User: The target is 2,3-bisphosphoglycerate-dependent phosphoglycerate mutase from Bacillales: METNIYFIRHAHSPFIYGQERKRPLSKEGRESATKLVNSLQDISFDTVLSSPYTRSLQTLEGLIDPSKIIVKEDLRERTLKGNYKLPENEIELAIKKSFEDLDFRLEGGETVREAQCRSLPIIFKIIENPAFKNVAIGTHGNIMTCIMNYFDNSFGYTFWKSTEKPDTYKLTFNGYHLISVTKIKF

The starting design is a 90-residue minibinder: MLSFAEGRPRFLREMLEAARAVVARRRRARRRGGGSAADLRADLAHLRRIRDQLRELIEKHRSENPPWLAEAESFLRRAEEAYRRLRREQ

Predicted starting complex, target first:
Amino acid sequence: METNIYFIRHAHSPFIYGQERKRPLSKEGRESATKLVNSLQDISFDTVLSSPYTRSLQTLEGLIDPSKIIVKEDLRERTLKGNYKLPENEIELAIKKSFEDLDFRLEGGETVREAQCRSLPIIFKIIENPAFKNVAIGTHGNIMTCIMNYFDNSFGYTFWKSTEKPDTYKLTFNGYHLISVTKIKF
Amino acid sequence: MLSFAEGRPRFLREMLEAARAVVARRRRARRRGGGSAADLRADLAHLRRIRDQLRELIEKHRSENPPWLAEAESFLRRAEEAYRRLRREQ
Repeated sequence: METNIYFIRHAHSPFIYGQERKRPLSKEGRESATKLVNSLQDISFDTVLSSPYTRSLQTLEGLIDPSKIIVKEDLRERTLKGNYKLPENEIELAIKKSFEDLDFRLEGGETVREAQCRSLPIIFKIIENPAFKNVAIGTHGNIMTCIMNYFDNSFGYTFWKSTEKPDTYKLTFNGYHLISVTKIKF
Repeated sequence: MLSFAEGRPRFLREMLEAARAVVARRRRARRRGGGSAADLRADLAHLRRIRDQLRELIEKHRSENPPWLAEAESFLRRAEEAYRRLRREQ
């Protein structure tokens, strides 16, 4: 039984300290999100799920009727640290370390293993449902990489660093086995 | 047909490993005079989530009497115990 999950990383959204759930797409982000959604118009999605974060929901605008998007708290971005500021280079080094040691976290953060534990039940429910052949999931770069890392450990820091805002990755499953990953160009 | 044995038992072990990592991290923090309040809150939230996910998984599949059920119930007991111990630190 084959299942295709299209992971959609949200489009560009400027960082706003303390506004992680609500920070919206930039103008450029909205424009690129429209192009991405248009490129997916030929796919008949059996269901569409999203992170509750504004930037993820905005990226999916135009894909389907918004009332049909299923919002899942556990598709939210991996929490990298608590409420304090760090230089961007220190945050990136921590991301790299977290994919080298799945139990690593900054103070107040979430490990890769913890992120996998909360998010993978959503993935399993999709692949276990024979009615779901093509599914779209709006989410974020770090949590998407955590999910992919569970199925294939080669998906880590280098993969996360290579992803763009927005991006679409088609993951093809046969049962519980990830058999291919394809970046969808738009 | 989907194979629960291939997917679900591996994931159950990963949830236990996540809970064990939290306990080990808290033990180390206590030796150094305790961790931050933010870290304790995050650890509690994670253990609670593991416990709730195991409860949901077990409840959904109990009537099927799957071969992994006994192991999942053992993991749930361990997760509940870890959560209760950590909660007493709060």

How does it sit on the target?

Reply: All structures and binding effects here are model predictions, and experiments might show something different. Two binder helices lie against the target's helical stretch from R113 to E128. On helix 1, F11 rests on a hydrophobic patch of target C117, L120, P121 and F124, while R8, E14 and R25 form salt bridges with target E128, R113 and E114, respectively. On helix 2, D39 and D43 pair with target loop residue R105, and H46 lies against target E114.

User: In the first trial, does V22→L + D39→E weaken or strengthen the binder's grip?

Reply: It weakens the predicted grip, so the starting design remains the baseline. V22 on helix 1 only grazes target E114, while D39 pairs with target R105 and hydrogen bonds to the G108 backbone. Both swaps enlarge the side chain and may spoil the fit, but the variant has no reliable placement to show which matters.

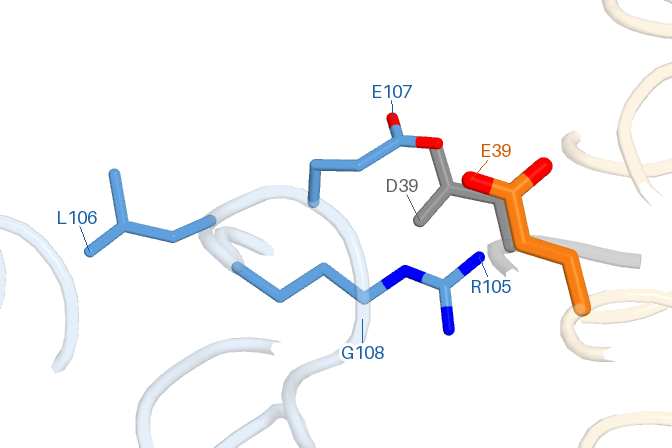
D39→E near target R105, E107 and G108, with the old side chain gray, the new one orange and target residues blue. These views use one predicted model apiece and draw its polar contacts as dashes; the text goes by what most predictions agree on, which may be fewer bonds.

User: Does R25→E make this a better binder?

Reply: No, a worse one is predicted. Binder R25 bridges to target E114 despite lying near the positive R105. The variant's position is uncertain, but glutamate would plausibly turn that attraction to E114 into repulsion.

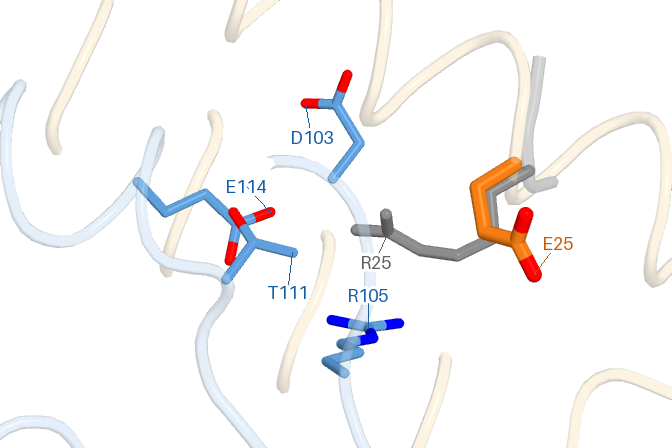
R25→E laid onto the earlier pose, near target D103, R105 and E114.

User: Estimate whether R8→F + R10→E improves, impairs or maintains binding.

Reply: It likely impairs binding. On helix 1, R8 leans on target F124 and pairs with E128, while R10 hydrogen bonds to the backbone of target Y150. No dependable pose emerges, though phenylalanine cannot form the salt bridge, and glutamate is ill suited to donating the hydrogen bond.

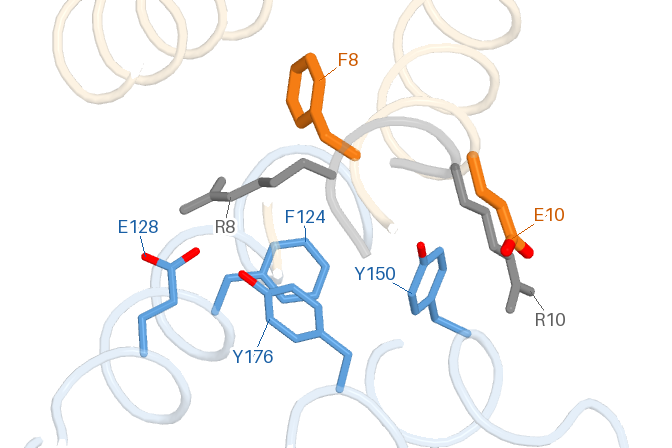
R8→F + R10→E near target F124, E128 and Y150.

User: Does R8→Q + R10→I compromise binding relative to the baseline?

Reply: Yes, it compromises predicted binding, and the new contacts are again uncertain. Neutral replacements also fall short, suggesting that at least one arginine is useful near target E128 or Y150. Neither is changed alone, so their roles cannot be separated.

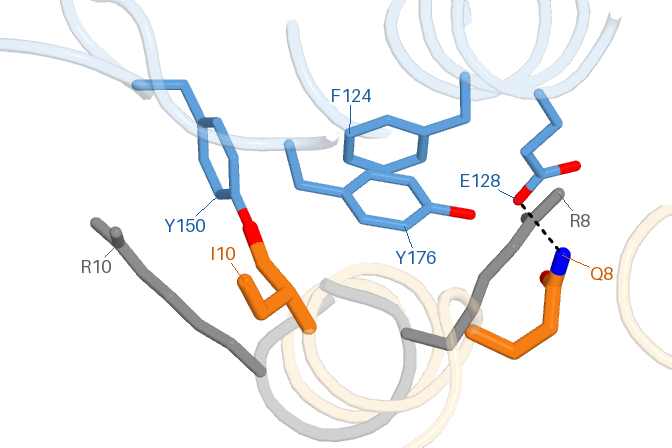
R8→Q + R10→I near target F124, E128 and Y150.

User: What's the verdict on E14→Q?

Reply: Favourable: predicted binding improves, and this becomes the baseline. Binder E14 forms a salt bridge with target R113, whereas Q14 hydrogen bonds to target R113 and Q116 and rests against R113 and Y150. An amide both donates and accepts hydrogen bonds, which may suit this mixed surface. The gain comes despite binder E6 losing its bond to target H177.

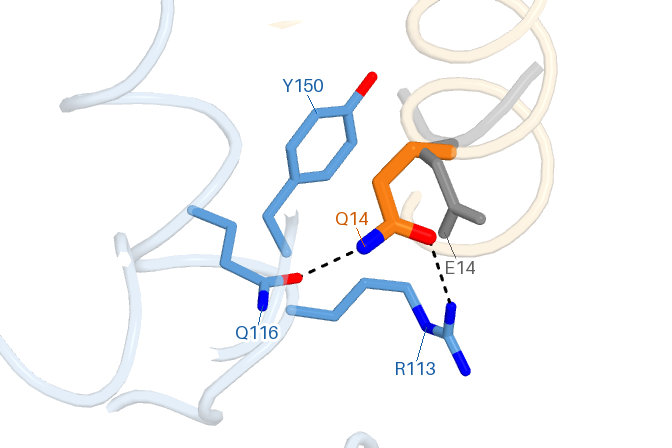
E14→Q among target R113, Q116 and Y150.

User: Does R10→E + Q14→D loosen or tighten the grip?

Reply: It loosens the modelled grip greatly, leaving no trustworthy pose. In the baseline, binder R10 only brushes target Y150, while Q14 bonds to target R113 and Q116. Aspartate is shorter and lacks the amide donor, so it may lose those bonds, although the charge reversal at 10 could also contribute.

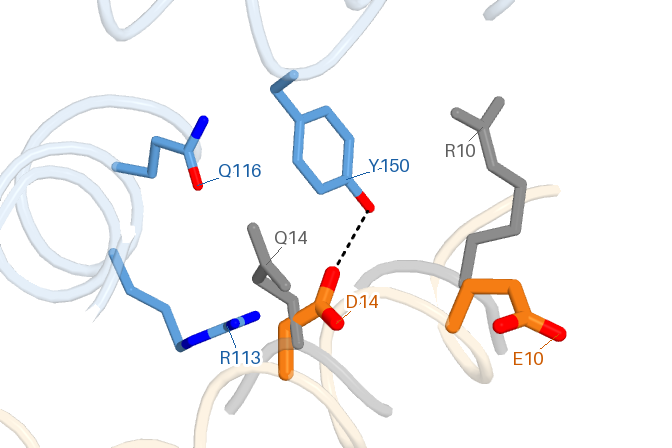
R10→E + Q14→D near target R113, Q116 and Y150.

User: Is the binder better with R25→D?

Reply: No, it is predicted to be far worse, and cannot be placed with confidence. Like glutamate, aspartate gives up the salt bridge to target E114. With target D103 also nearby, this neighbourhood seems to disfavour an acid.

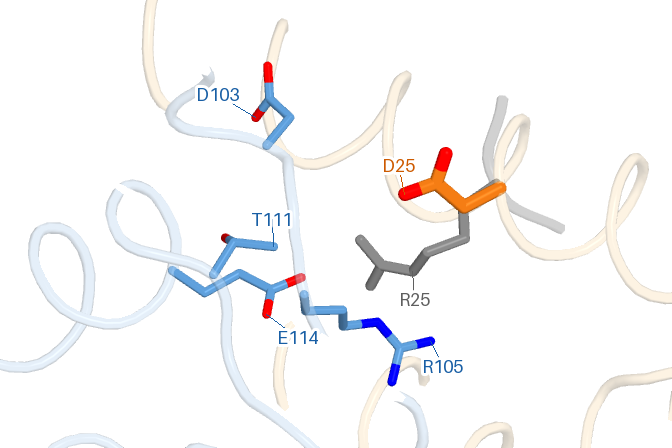
R25→D laid onto the earlier pose, near target D103, R105 and E114.

User: Would you expect S3→V + Q14→K to improve, impair or maintain binding?

Reply: It likely impairs binding severely. Binder S3, in the opening loop, scarcely meets target Y176. Lysine at 14 would replace a hydrogen-bonding amide with a positive charge beside target R113. Repulsion is plausible, but paired swaps and an uncertain pose leave the cause open.

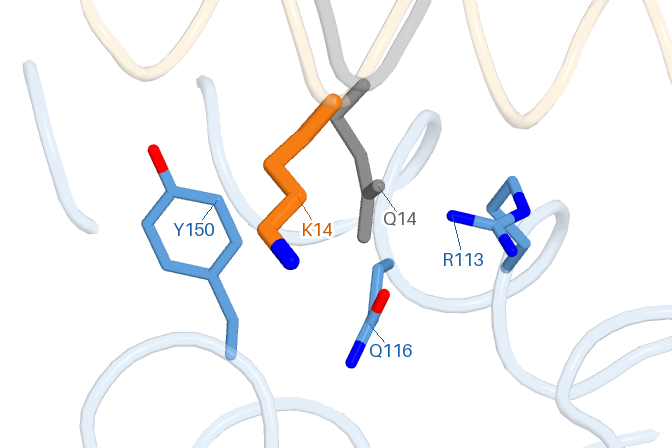
Q14→K laid onto the earlier pose, near target R113, Q116 and Y150.

User: Does F11→I + A18→S compromise binding?

Reply: No, it's a predicted improvement, and both swaps enter the baseline. Binder I11 keeps target P121 and F124 but loses the ring's contacts with C117, L120 and Y150. Further along helix 1, S18 retains alanine's contact with target R113 and adds C117, which binder H46 now also touches. The helices may settle differently, but the contacts don't clearly explain the gain.

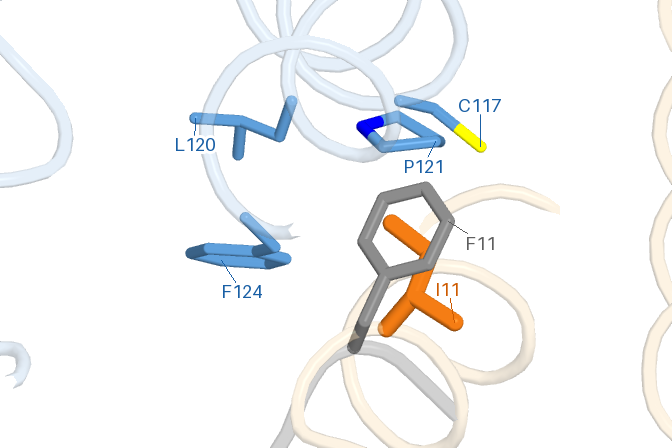
F11→I near target C117, L120, P121 and F124, with the old binder laid onto the new pose.

User: What's the verdict on D39→W + Q53→L?

Reply: Unfavourable, with far weaker predicted binding and no settled placement. Binder D39 holds target R105 and the G108 backbone, while Q53 on helix 2 only skims target C117, R118 and P121. Tryptophan removes the charge and may crowd the target loop, though leucine could share the blame.

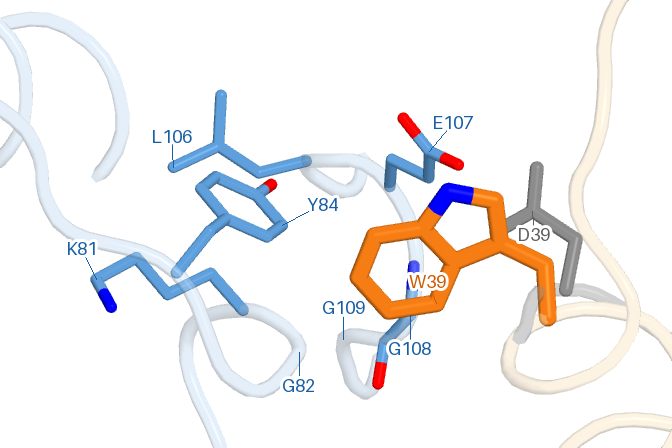
D39→W laid onto the earlier pose, near target K81, Y84, E107 and G108.

User: Does I11→F + H46→Y weaken or strengthen the grip?

Reply: It greatly strengthens the predicted grip, giving a new baseline. The restored binder F11 reaches beyond target P121 and F124 to Q116, C117, L120 and Y150. Binder Y46 keeps histidine's contacts with target E114 and C117 and adds R113. The pose shifts, and binder Q14 now bonds to target Y150. Larger rings probably cover this surface more fully, but neither swap is tested alone.

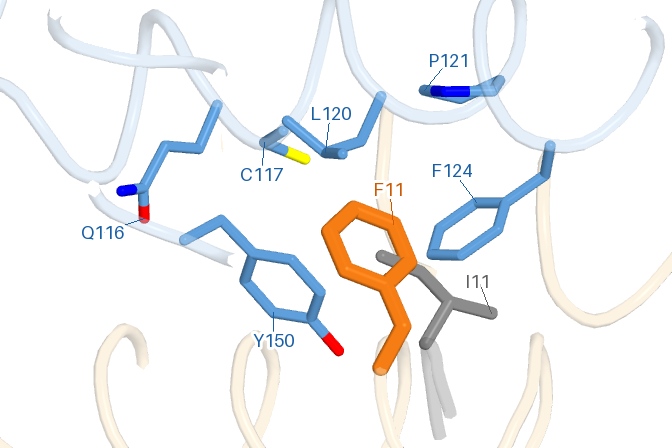
I11→F near target C117, L120, F124 and Y150, with the old binder laid onto the new pose.

User: Does R26→Q + Y46→R make a better binder?

Reply: No, a worse one in the prediction. On helix 1, Q26 gives up arginine's salt bridge to target E114. Binder R46 forms its own bridge to E114, but sits near the positive target R105 and loses tyrosine's contacts with R113 and C117 as the pose moves. A charge pair may be a poor substitute for the ring's broad coverage.

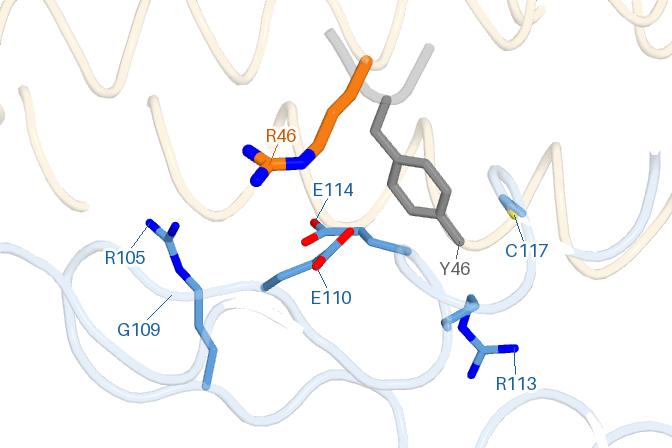
Y46→R near target R105, R113, E114 and C117.

User: Estimate how A21→R + R26→Q affects binding.

Reply: It likely improves binding, and both swaps carry forward. On helix 1, A21 has no lasting contact, whereas R21 reaches target D103 for a salt bridge, albeit near the positive R113. Binder Q26 loses the bridge to target E114 but removes a like charge beside R105, and binder R25 now pairs with target D101. The charges seem better matched to this acidic loop. Since Q26 also appears in the previous trial, its partner swap evidently matters.

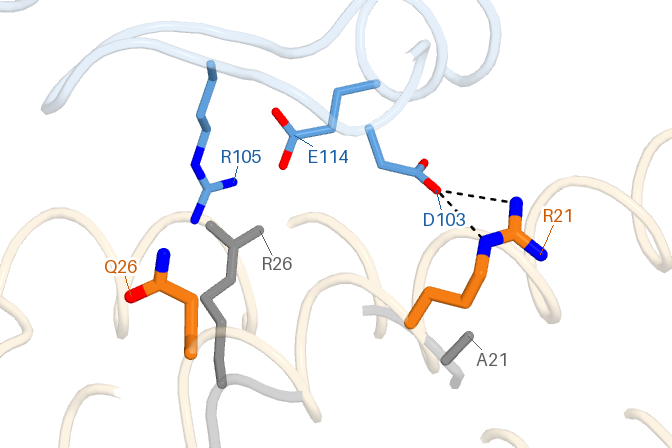
A21→R + R26→Q near target D103, R105 and E114.

User: Does Q14→W + R25→K compromise binding relative to that baseline?

Reply: Yes, computed binding suffers. Binder W14 spreads over target R113, Q116, C117 and Y150 but loses the hydrogen bond to Y150, and binder F11 loses touch with Q116 and C117. Binder K25 drops arginine's links to target D101 and D103 and lies near the positive R105. Either competition between the rings or the lost polar contacts could be responsible.

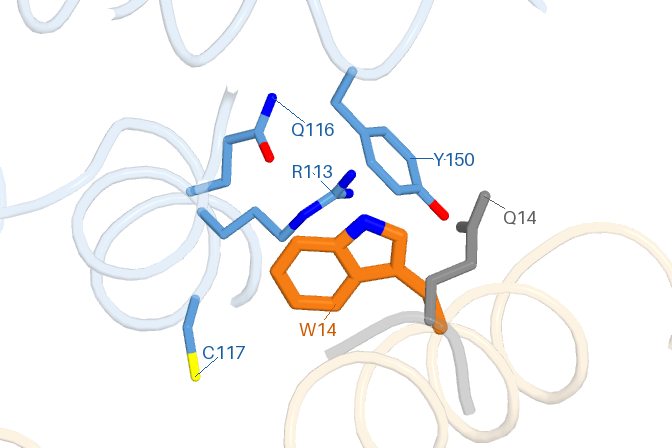
Q14→W among target R113, Q116, C117 and Y150.

User: What's the verdict on M15→Q?

Reply: Neutral. Predicted binding is about the same, so the baseline keeps methionine. On helix 1, M15 lies against target R113 and C117; glutamine keeps C117 and hydrogen bonds to the R113 backbone. That gain may be offset as binder F11 loses target P121 and binder Q14 loses its bond to target Y150.

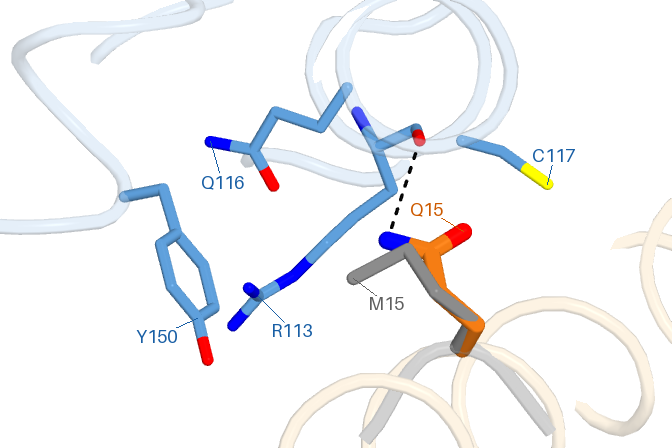
M15→Q near target R113, Q116, C117 and Y150.

User: Does F4→P + M15→Q weaken or strengthen the grip?

Reply: Neither, the modelled grip is essentially unchanged, and the baseline stands. Binder Q15 makes the same trade as before. Neither residue at loop position 4 engages the target steadily, which probably explains why proline makes little difference.

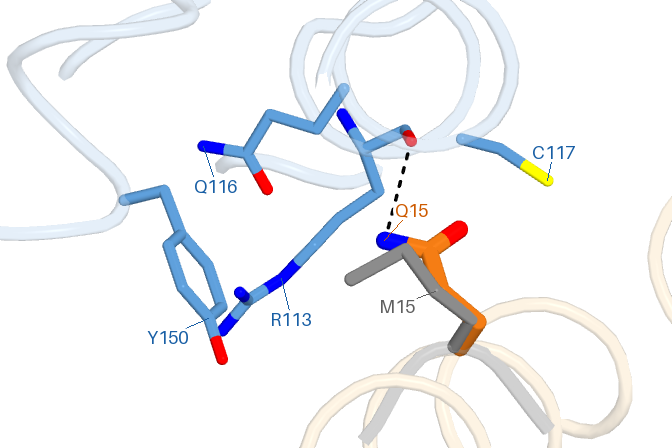
M15→Q in the paired trial, near target R113, Q116, C117 and Y150.

User: Does G7→Q + D39→E make this a better binder?

Reply: No, a far worse one is predicted. Binder G7, in the opening loop, hardly reaches target Y176, while Q7 rests against it and bonds to target Y150. Binder E39 keeps the bridge to target R105 and adds a G108 backbone bond, but approaches the negative E107. The pose shifts, costing binder F11, Q14 and M15 their respective contacts with target Q116, Y150 and R113. Repulsion or the loss of glycine's flexibility might outweigh the new contacts.

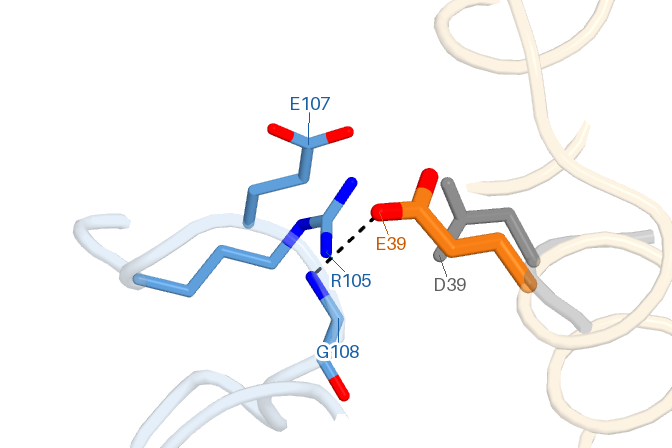
D39→E near target R105, E107 and G108, with the old binder laid onto the new pose.

User: Which design comes out best overall?

Reply: The one carrying E14→Q + A18→S + A21→R + R26→Q + H46→Y, with F11 restored. It is predicted to bind far better than the start, with a confidently modelled interface.

Its sequence is: MLSFAEGRPRFLRQMLESARRVVARQRRARRRGGGSAADLRADLAYLRRIRDQLRELIEKHRSENPPWLAEAESFLRRAEEAYRRLRREQ

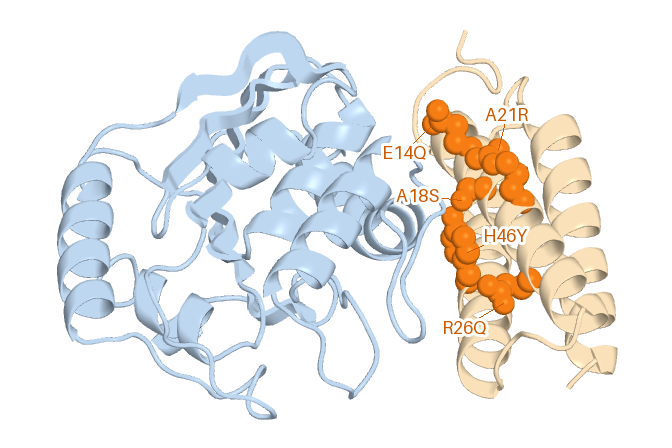
The whole final complex, with the target pale blue, the binder pale orange and side chains that differ from the start as orange spheres.

User: What does this target want from a binder?

Reply: The predictions favour aromatic coverage of the target helix, edged by well-matched polar groups. Binder F11 covers the patch from target C117 to F124, although isoleucine also appears in an improved design, and binder Y46 covers target R113, E114 and C117. At binder position 14, glutamine is preferred to glutamate, the only gain traced to a single swap. Position 15 accepts methionine or glutamine, and the small S18 hydrogen bonds to target D103.

Around that centre, the favoured design pairs binder arginines 8, 21, 25 and 49 with target E128, D103, D101 and D74, respectively, and binder aspartates 39 and 43 with target R105.

The clearest thing to avoid is an acid at binder position 25. With less certainty, because the swaps come in pairs, the predictions also discourage replacing R8 and R10 together, enlarging D39, putting arginine at 46, or placing aspartate, lysine or tryptophan at 14.